Q: The target is a DUF2116 family Zn-ribbon domain-containing protein from Bacteroidota: MKEPIGYCLQCEGPIYVGRSIKKFCNPECKDKYNNAIKIKEQQEINKVDTALRRNRRALKKLYNPKKSDLLFTREELIKAGYEFGFHTHFVITRANRHELTFCYDYGYREVVKDKYQLYPSFSKVQLKDGRIYEIT

The starting nanobody is: QVQLQESGGGLVQAGGSLRLSCAASGSIEGMFQLGWYRQAPGKLRELVAAIYKGGALYYADSVKGRFTISRDNAKNTVYLQMNSLKAEDTAVYYCNAEELRGFGSVDYWGQGTQVTVSS

In silico complex, binder last:
Amino acid sequence: MKEPIGYCLQCEGPIYVGRSIKKFCNPECKDKYNNAIKIKEQQEINKVDTALRRNRRALKKLYNPKKSDLLFTREELIKAGYEFGFHTHFVITRANRHELTFCYDYGYREVVKDKYQLYPSFSKVQLKDGRIYEIT
Amino acid sequence: QVQLQESGGGLVQAGGSLRLSCAASGSIEGMFQLGWYRQAPGKLRELVAAIYKGGALYYADSVKGRFTISRDNAKNTVYLQMNSLKAEDTAVYYCNAEELRGFGSVDYWGQGTQVTVSS
């Protein structure tokens, strides 16, 4: 009666022939196992990418450059499709140390509890006297 | 270039009232935020009350129902009516105005006025 040298990582079937480090009973099991890992990894990345793109779209939809002083509630952000917990980066303004949260080129500041002011990308800002000022 | 000066602070017994005033050297009518902050020794500065452009109001949970922020645009003055004062209201109170400038803003601050609530 033969003893197995190990068990396949994919099908869990016994392996009787090969070197002691053999991990799959055949190439099909090896490929299936490796493909499942690749699919799972891509699914995690896609989940975050999708949330970030949705969040950017929600902020862009709500942003009005002619009314940049509008305040939105958390509920209004959520109704527009924003999912809290997904952002790309934070910015702290130089002049007055306000903390902004961005999804790519749109962001917000929580001015007070449950009141959010929206911002576009800060690559350039024109001051009232005509000067251009970059904030990042 | 707006200068803010607070007045009306002082010593008061618990349960008492004070009215703080903040006189501005220029117009306050267009400000995005007019507010009162406070800072007790060893603590972070906190926003107590604010008026936003468009009329929305904010109060910290610790002062709701006891404090009232108001303004008089003709006098360029912001007020904080503080009623039912408690020992934990002891702090330096600062007036603030935030003016939007493009996509950024400028904050103006007063020098502060001491409020001390004795038991």
């Amino acid at each position: 009666m033969k003893e197995p040298i190990g068990y396949c990582l994919q099908c869990e079937g016994p392996i009787y022939v090969g070197r002691s480090i053999k991990k799959f009973c055949n190439p099909e099991c090896k490929d299936k196992y490796n493909n499942a890992i690749k699919i799972k990894e891509q699914q995690e990345i896609n989940k975050v990418d999708t949330a970030l793109r949705r969040n950017r779209r929600a902020l862009k939809k709500l942003y009005n450059p002619k009314k940049s002083d509008l305040l939105f509630t958390r509920e209004e952000l959520i109704k527009a499709g924003y999912e809290f917990g997904f952002h790309t980066h934070f910015v702290i303004t130089r002049a007055n140390r306000h903390e902004l949260t961005f999804c790519y080129d749109y962001g917000y500041r929580e001015v007070v509890k449950d009141k959010y002011q929206l911002y576009p990308s800060f690559s350039k800002v024109q001051l009232k006297d005509g000067r251009i000022y970059e904030i990042t | 270039q707006v200068q803010l000066q607070e007045s009306g602070g002082g010593l008061v017994q618990a349960g008492g009232s004070l009215r703080l005033s903040c006189a501005a050297s220029g117009s306050i009518e267009g400000m995005f935020q007019l507010g009162w902050y406070r800072q007790a020794p060893g603590k972070l500065r906190e926003l107590v009350a604010a008026i936003y452009k468009g009329g929305a109001l904010y109060y910290a949970d610790s002062v709701k129902g006891r404090f009232t922020i108001s303004r008089d645009n003709a006098k360029n003055t912001v007020y904080l009516q503080m009623n039912s004062l408690k020992a934990e209201d002891t702090a330096v109170y600062y007036c603030n105005a935030e003016e939007l400038r493009g996509f950024g803003s400028v904050d103006y601050w007063g020098q502060g006025t001491q409020v001390t609530v004795s038991s």

A: All structures and effects described here come from computational prediction, not from binding measurements.

Q: Numbering each chain sequentially, what does D to Q at binder position 107 do? The aspartate hydrogen-bonds to target N96.

A: The modelled interaction gets much weaker, so the starting design remains the reference. No reliable pose emerges; aspartate's charge or shorter reach may matter.

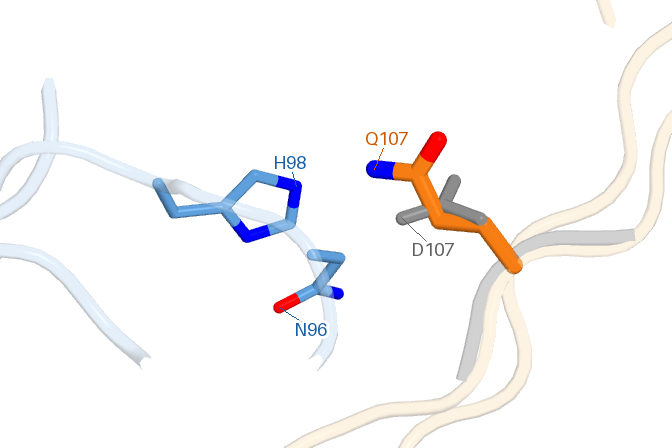
D to Q at 107, overlaid on the earlier pose, with the old side chain gray, the new orange, and target N96 and H98 blue. Each close-up shows one of several predicted models, with close polar atoms joined by dashes; some don't hold up in repeat predictions, and the text doesn't count them.

Q: And F to I at position 103, which rests against target P120 and F122?

A: This mutant ranks higher and becomes the reference. Isoleucine keeps both hydrophobic partners, so the contacts alone don't explain the gain.

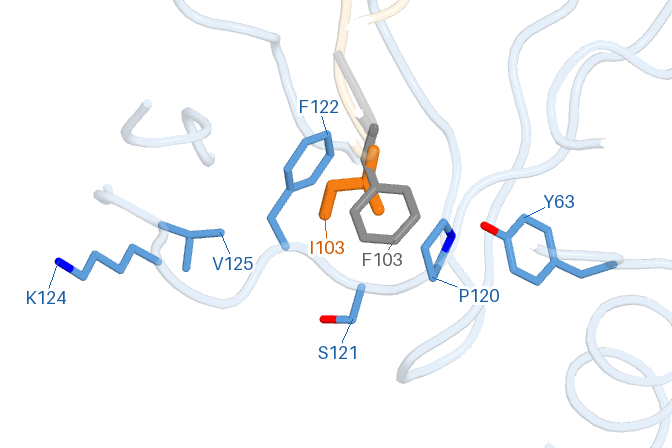
F to I at 103, near target P120 and F122.

Q: What about L to M at position 100 with G to L at 104? L100 touches target D69, while G104 has no stable partner.

A: Computed binding goes up, and both are kept. M100 only grazes target S68 and Q117, but L104 meets F122 and E134, and binder Y52 gains target K115. The added packing may help, though neither replacement is isolated.

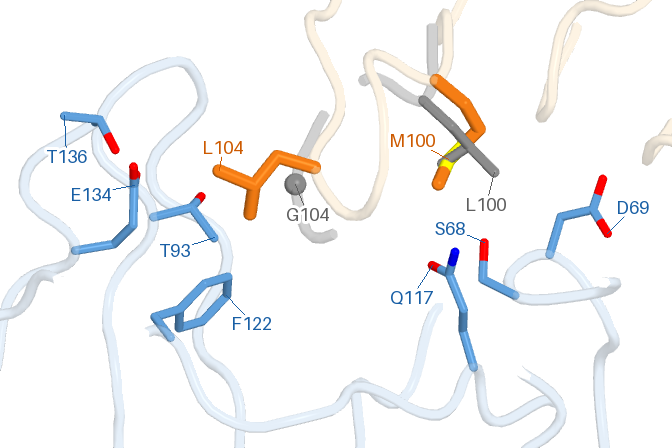
L to M at 100 and G to L at 104, near target S68, Q117, F122 and E134.

Q: Suppose L to F at position 104 accompanies D to Y at 107? L104 contacts target F122 and E134; D107 now hydrogen-bonds to target N96 and H98.

A: The pair is predicted to be severely damaging. Without a trustworthy pose, the cause is unclear.

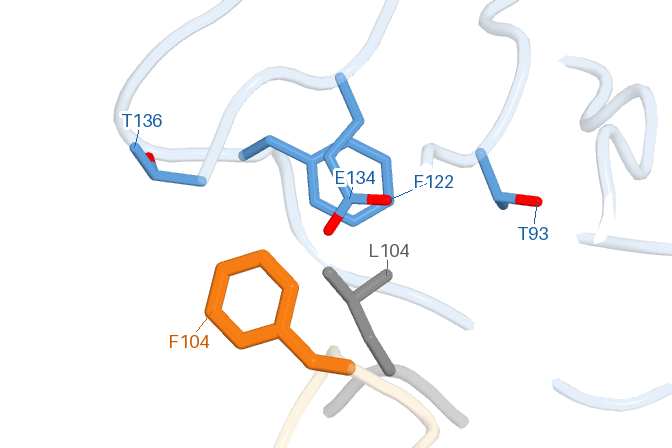
L to F at 104, near target F122 and E134.

Q: And L to F at position 104 alone, from those same contacts?

A: It ranks lower. F104 holds target F122 but loses E134, and binder I103 loses F122, suggesting that the ring crowds its neighbor. The previous, larger drop therefore probably also involves replacing D107.

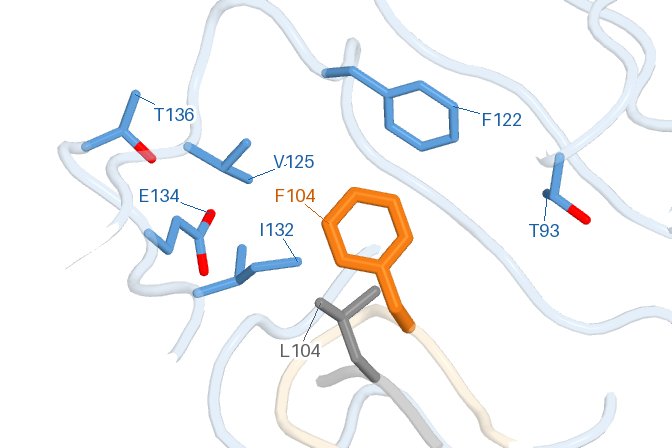
L to F at 104, amid target T93, F122 and E134.

Q: Neither A56 nor E99 steadily touches the target. What follows from A to D at position 56 with E to L at 99?

A: The modelled interaction gets stronger, and both enter the reference. D56 forms a salt bridge with target K115, while L99 remains unengaged. Charge pairing is a plausible cause, but L99 could contribute indirectly.

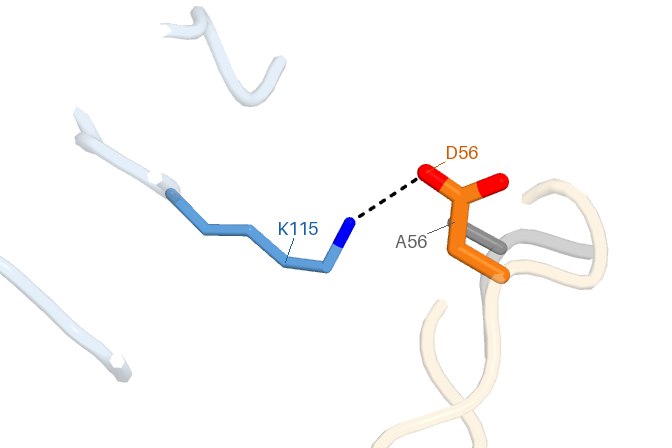
A to D at 56, beside target K115.

Q: How about F to K at position 32 with L to Y at 104? F32, in CDR1, nestles among target D69, L71, V111 and Q117; L104 meets F122 and E134.

A: Computed binding goes down sharply, with no dependable pose. Lysine may suit the partly hydrophobic patch poorly, and tyrosine may be too bulky at 104.

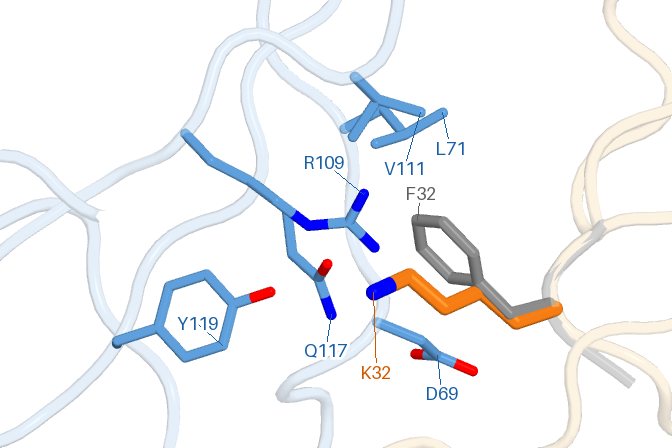
F to K at 32, overlaid on the earlier pose near target L71 and V111.

Q: What of Y to F at position 52 with Y to N at 58, in CDR2? Y52 contacts target L71, V111, V112 and K115; Y58 contacts V112.

A: This is computed to be highly unfavorable, and the binder cannot be placed reliably. Losing the ring against V112 might be responsible, but the two effects cannot be separated.

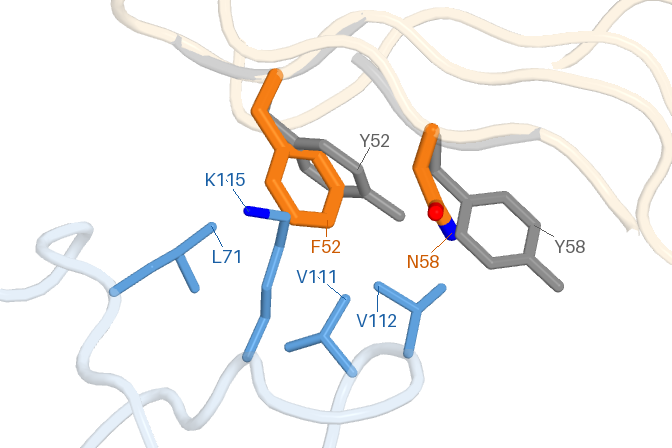
Y to F at 52 and Y to N at 58, overlaid on the earlier pose near target L71 and V112.

Q: And Q to K at position 33 with Y to V at 52? Q33 just brushes target V111, and Y52 has those same partners.

A: The combination is predicted to be advantageous and is carried forward. K33 packs against target V111, while V52 retains L71 and V112. Binder D56 and Y58 add packing against target K115 and K113 respectively, and the backbone of binder G102 hydrogen-bonds to target S68. A smaller residue at 52 may let its neighbors settle closer.

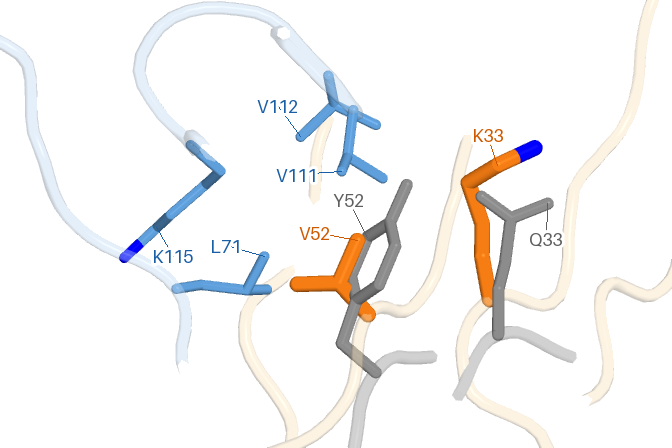
Q to K at 33 and Y to V at 52, near target L71, V111 and V112.

Q: Y58 now lies against target V112 and K113. What does Y to R at position 58 do?

A: The mutant ranks far lower. Arginine keeps V112 and hydrogen-bonds to the K113 backbone, but sits near target K115, where like charges probably repel. Binder K33 also loses target V111, and L104 loses E134.

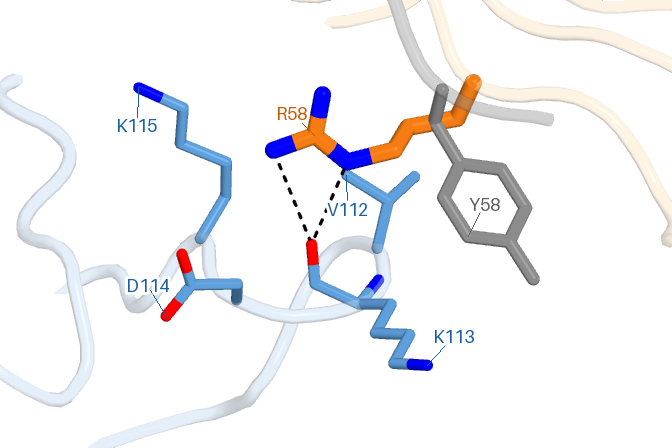
Y to R at 58, near target V112, K113 and K115.

Q: What about F to D at position 32 with D to S at 107? F32 occupies the patch around target L71 and V111; D107 bonds to N96 and H98.

A: The modelled interaction gets far weaker, leaving no credible pose. Either lost packing or lost hydrogen bonds could contribute.

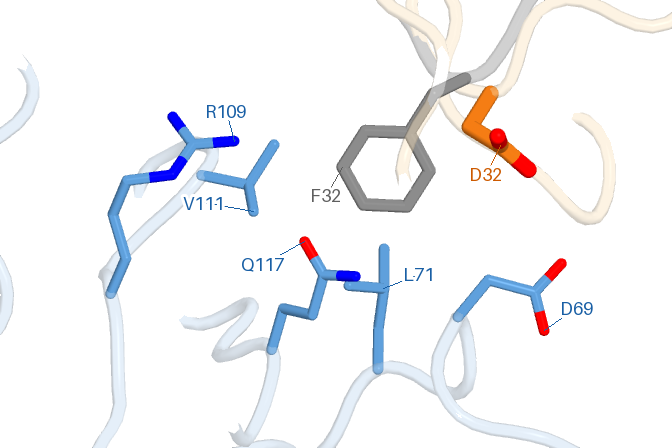
F to D at 32, near target L71 and V111.

Q: And F to D at position 32 alone, in that same patch?

A: Even alone, it is predicted to be very damaging. D32 makes no lasting contact. Binder M100 and I103 gain target Y119 and T136 respectively, but packing against target K115 and contacts with S68 are lost. A short acid probably cannot cover the patch, and target D69 may repel it.

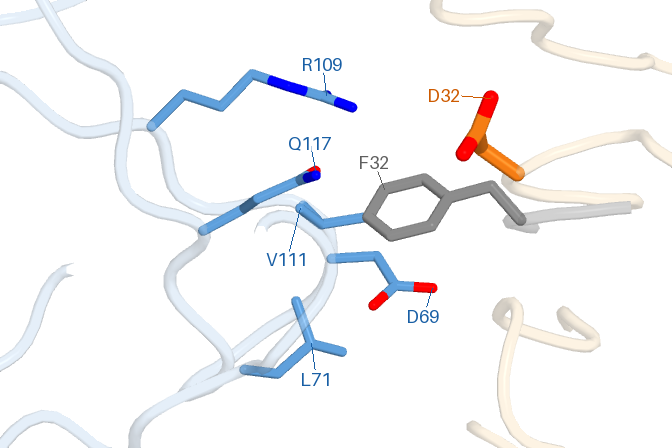
F to D at 32, amid target D69, L71, V111 and Q117.

Q: How does Y to H at position 58 fare with S to E at 105? Y58 touches target V112 and K113; S105 hydrogen-bonds to target N96 through backbone and side chain.

A: Computed binding goes down. H58 keeps its partners, and E105 keeps the backbone bond while adding hydrogen bonds to target H98 and Y119 and a salt bridge to R109. However, packing against target V111, K115 and S68 is reduced, which may outweigh the new polar contacts.

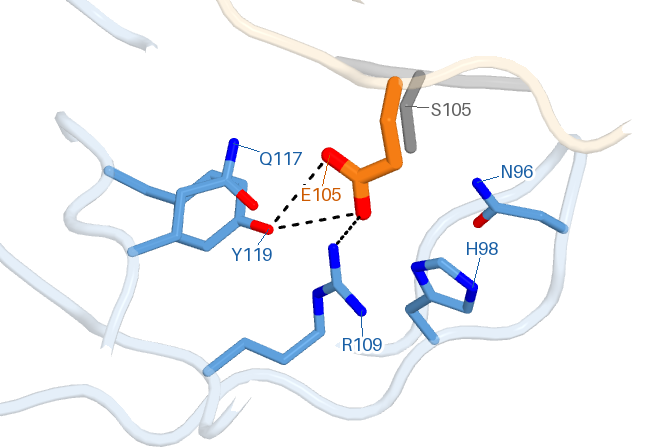
S to E at 105, near target N96, H98, R109 and Y119.

Q: What of F to H at position 32 with V to W at 52? Both old residues touch target L71, with F32 also against V111 and V52 against V112.

A: They rank much lower, and the pose is uncertain. Histidine may be too polar, or tryptophan too large.

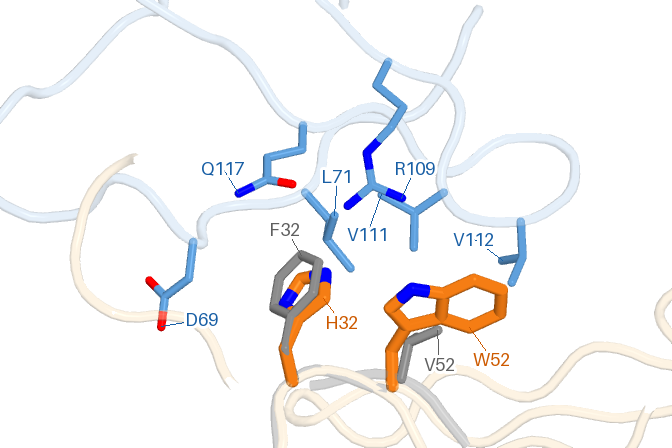
F to H at 32 and V to W at 52, overlaid on the earlier pose near target L71, V111 and V112.

Q: And F to E at position 32 with G to L at 102? F32 covers its usual patch, and the G102 backbone bonds to target S68.

A: This is computed to be strongly unfavorable. The pose shifts: E32 only skims target D69 and Q117, while L102 takes over target P120 from binder I103. As with aspartate, an acid at 32 seems a poor fit, though L102 may share the blame.

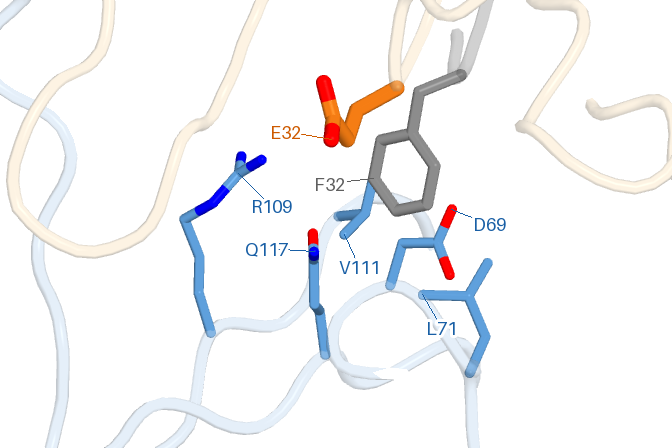
F to E at 32, near target D69 and Q117.

Q: Which design ranks highest overall?

A: The reference carrying K33, V52, D56, L99, M100, I103 and L104 ranks far above the start, with a confidently predicted interface: QVQLQESGGGLVQAGGSLRLSCAASGSIEGMFKLGWYRQAPGKLRELVAAIVKGGDLYYADSVKGRFTISRDNAKNTVYLQMNSLKAEDTAVYYCNAELMRGILSVDYWGQGTQVTVSS

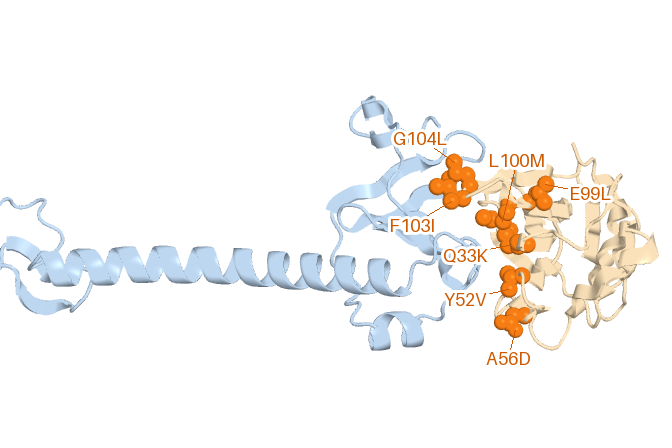
The final complex, with the target pale blue, the binder pale orange and the changed side chains as orange spheres.

Q: What does this target want from a binder?

A: The predictions favor hydrophobic cover in two places: binder F32, V52 and Y58 over target L71, V111 and V112, and aliphatic I103 and L104 of CDR3 around target P120 and F122. They also favor complementary charges, with binder K53, D56 and E98 facing target D69, K115 and R109 respectively, and short hydrogen-bonding side chains, S105 and D107, at target N96.

They argue against charge at binder position 32, arginine at 58, an aromatic ring at 104 and replacing D107.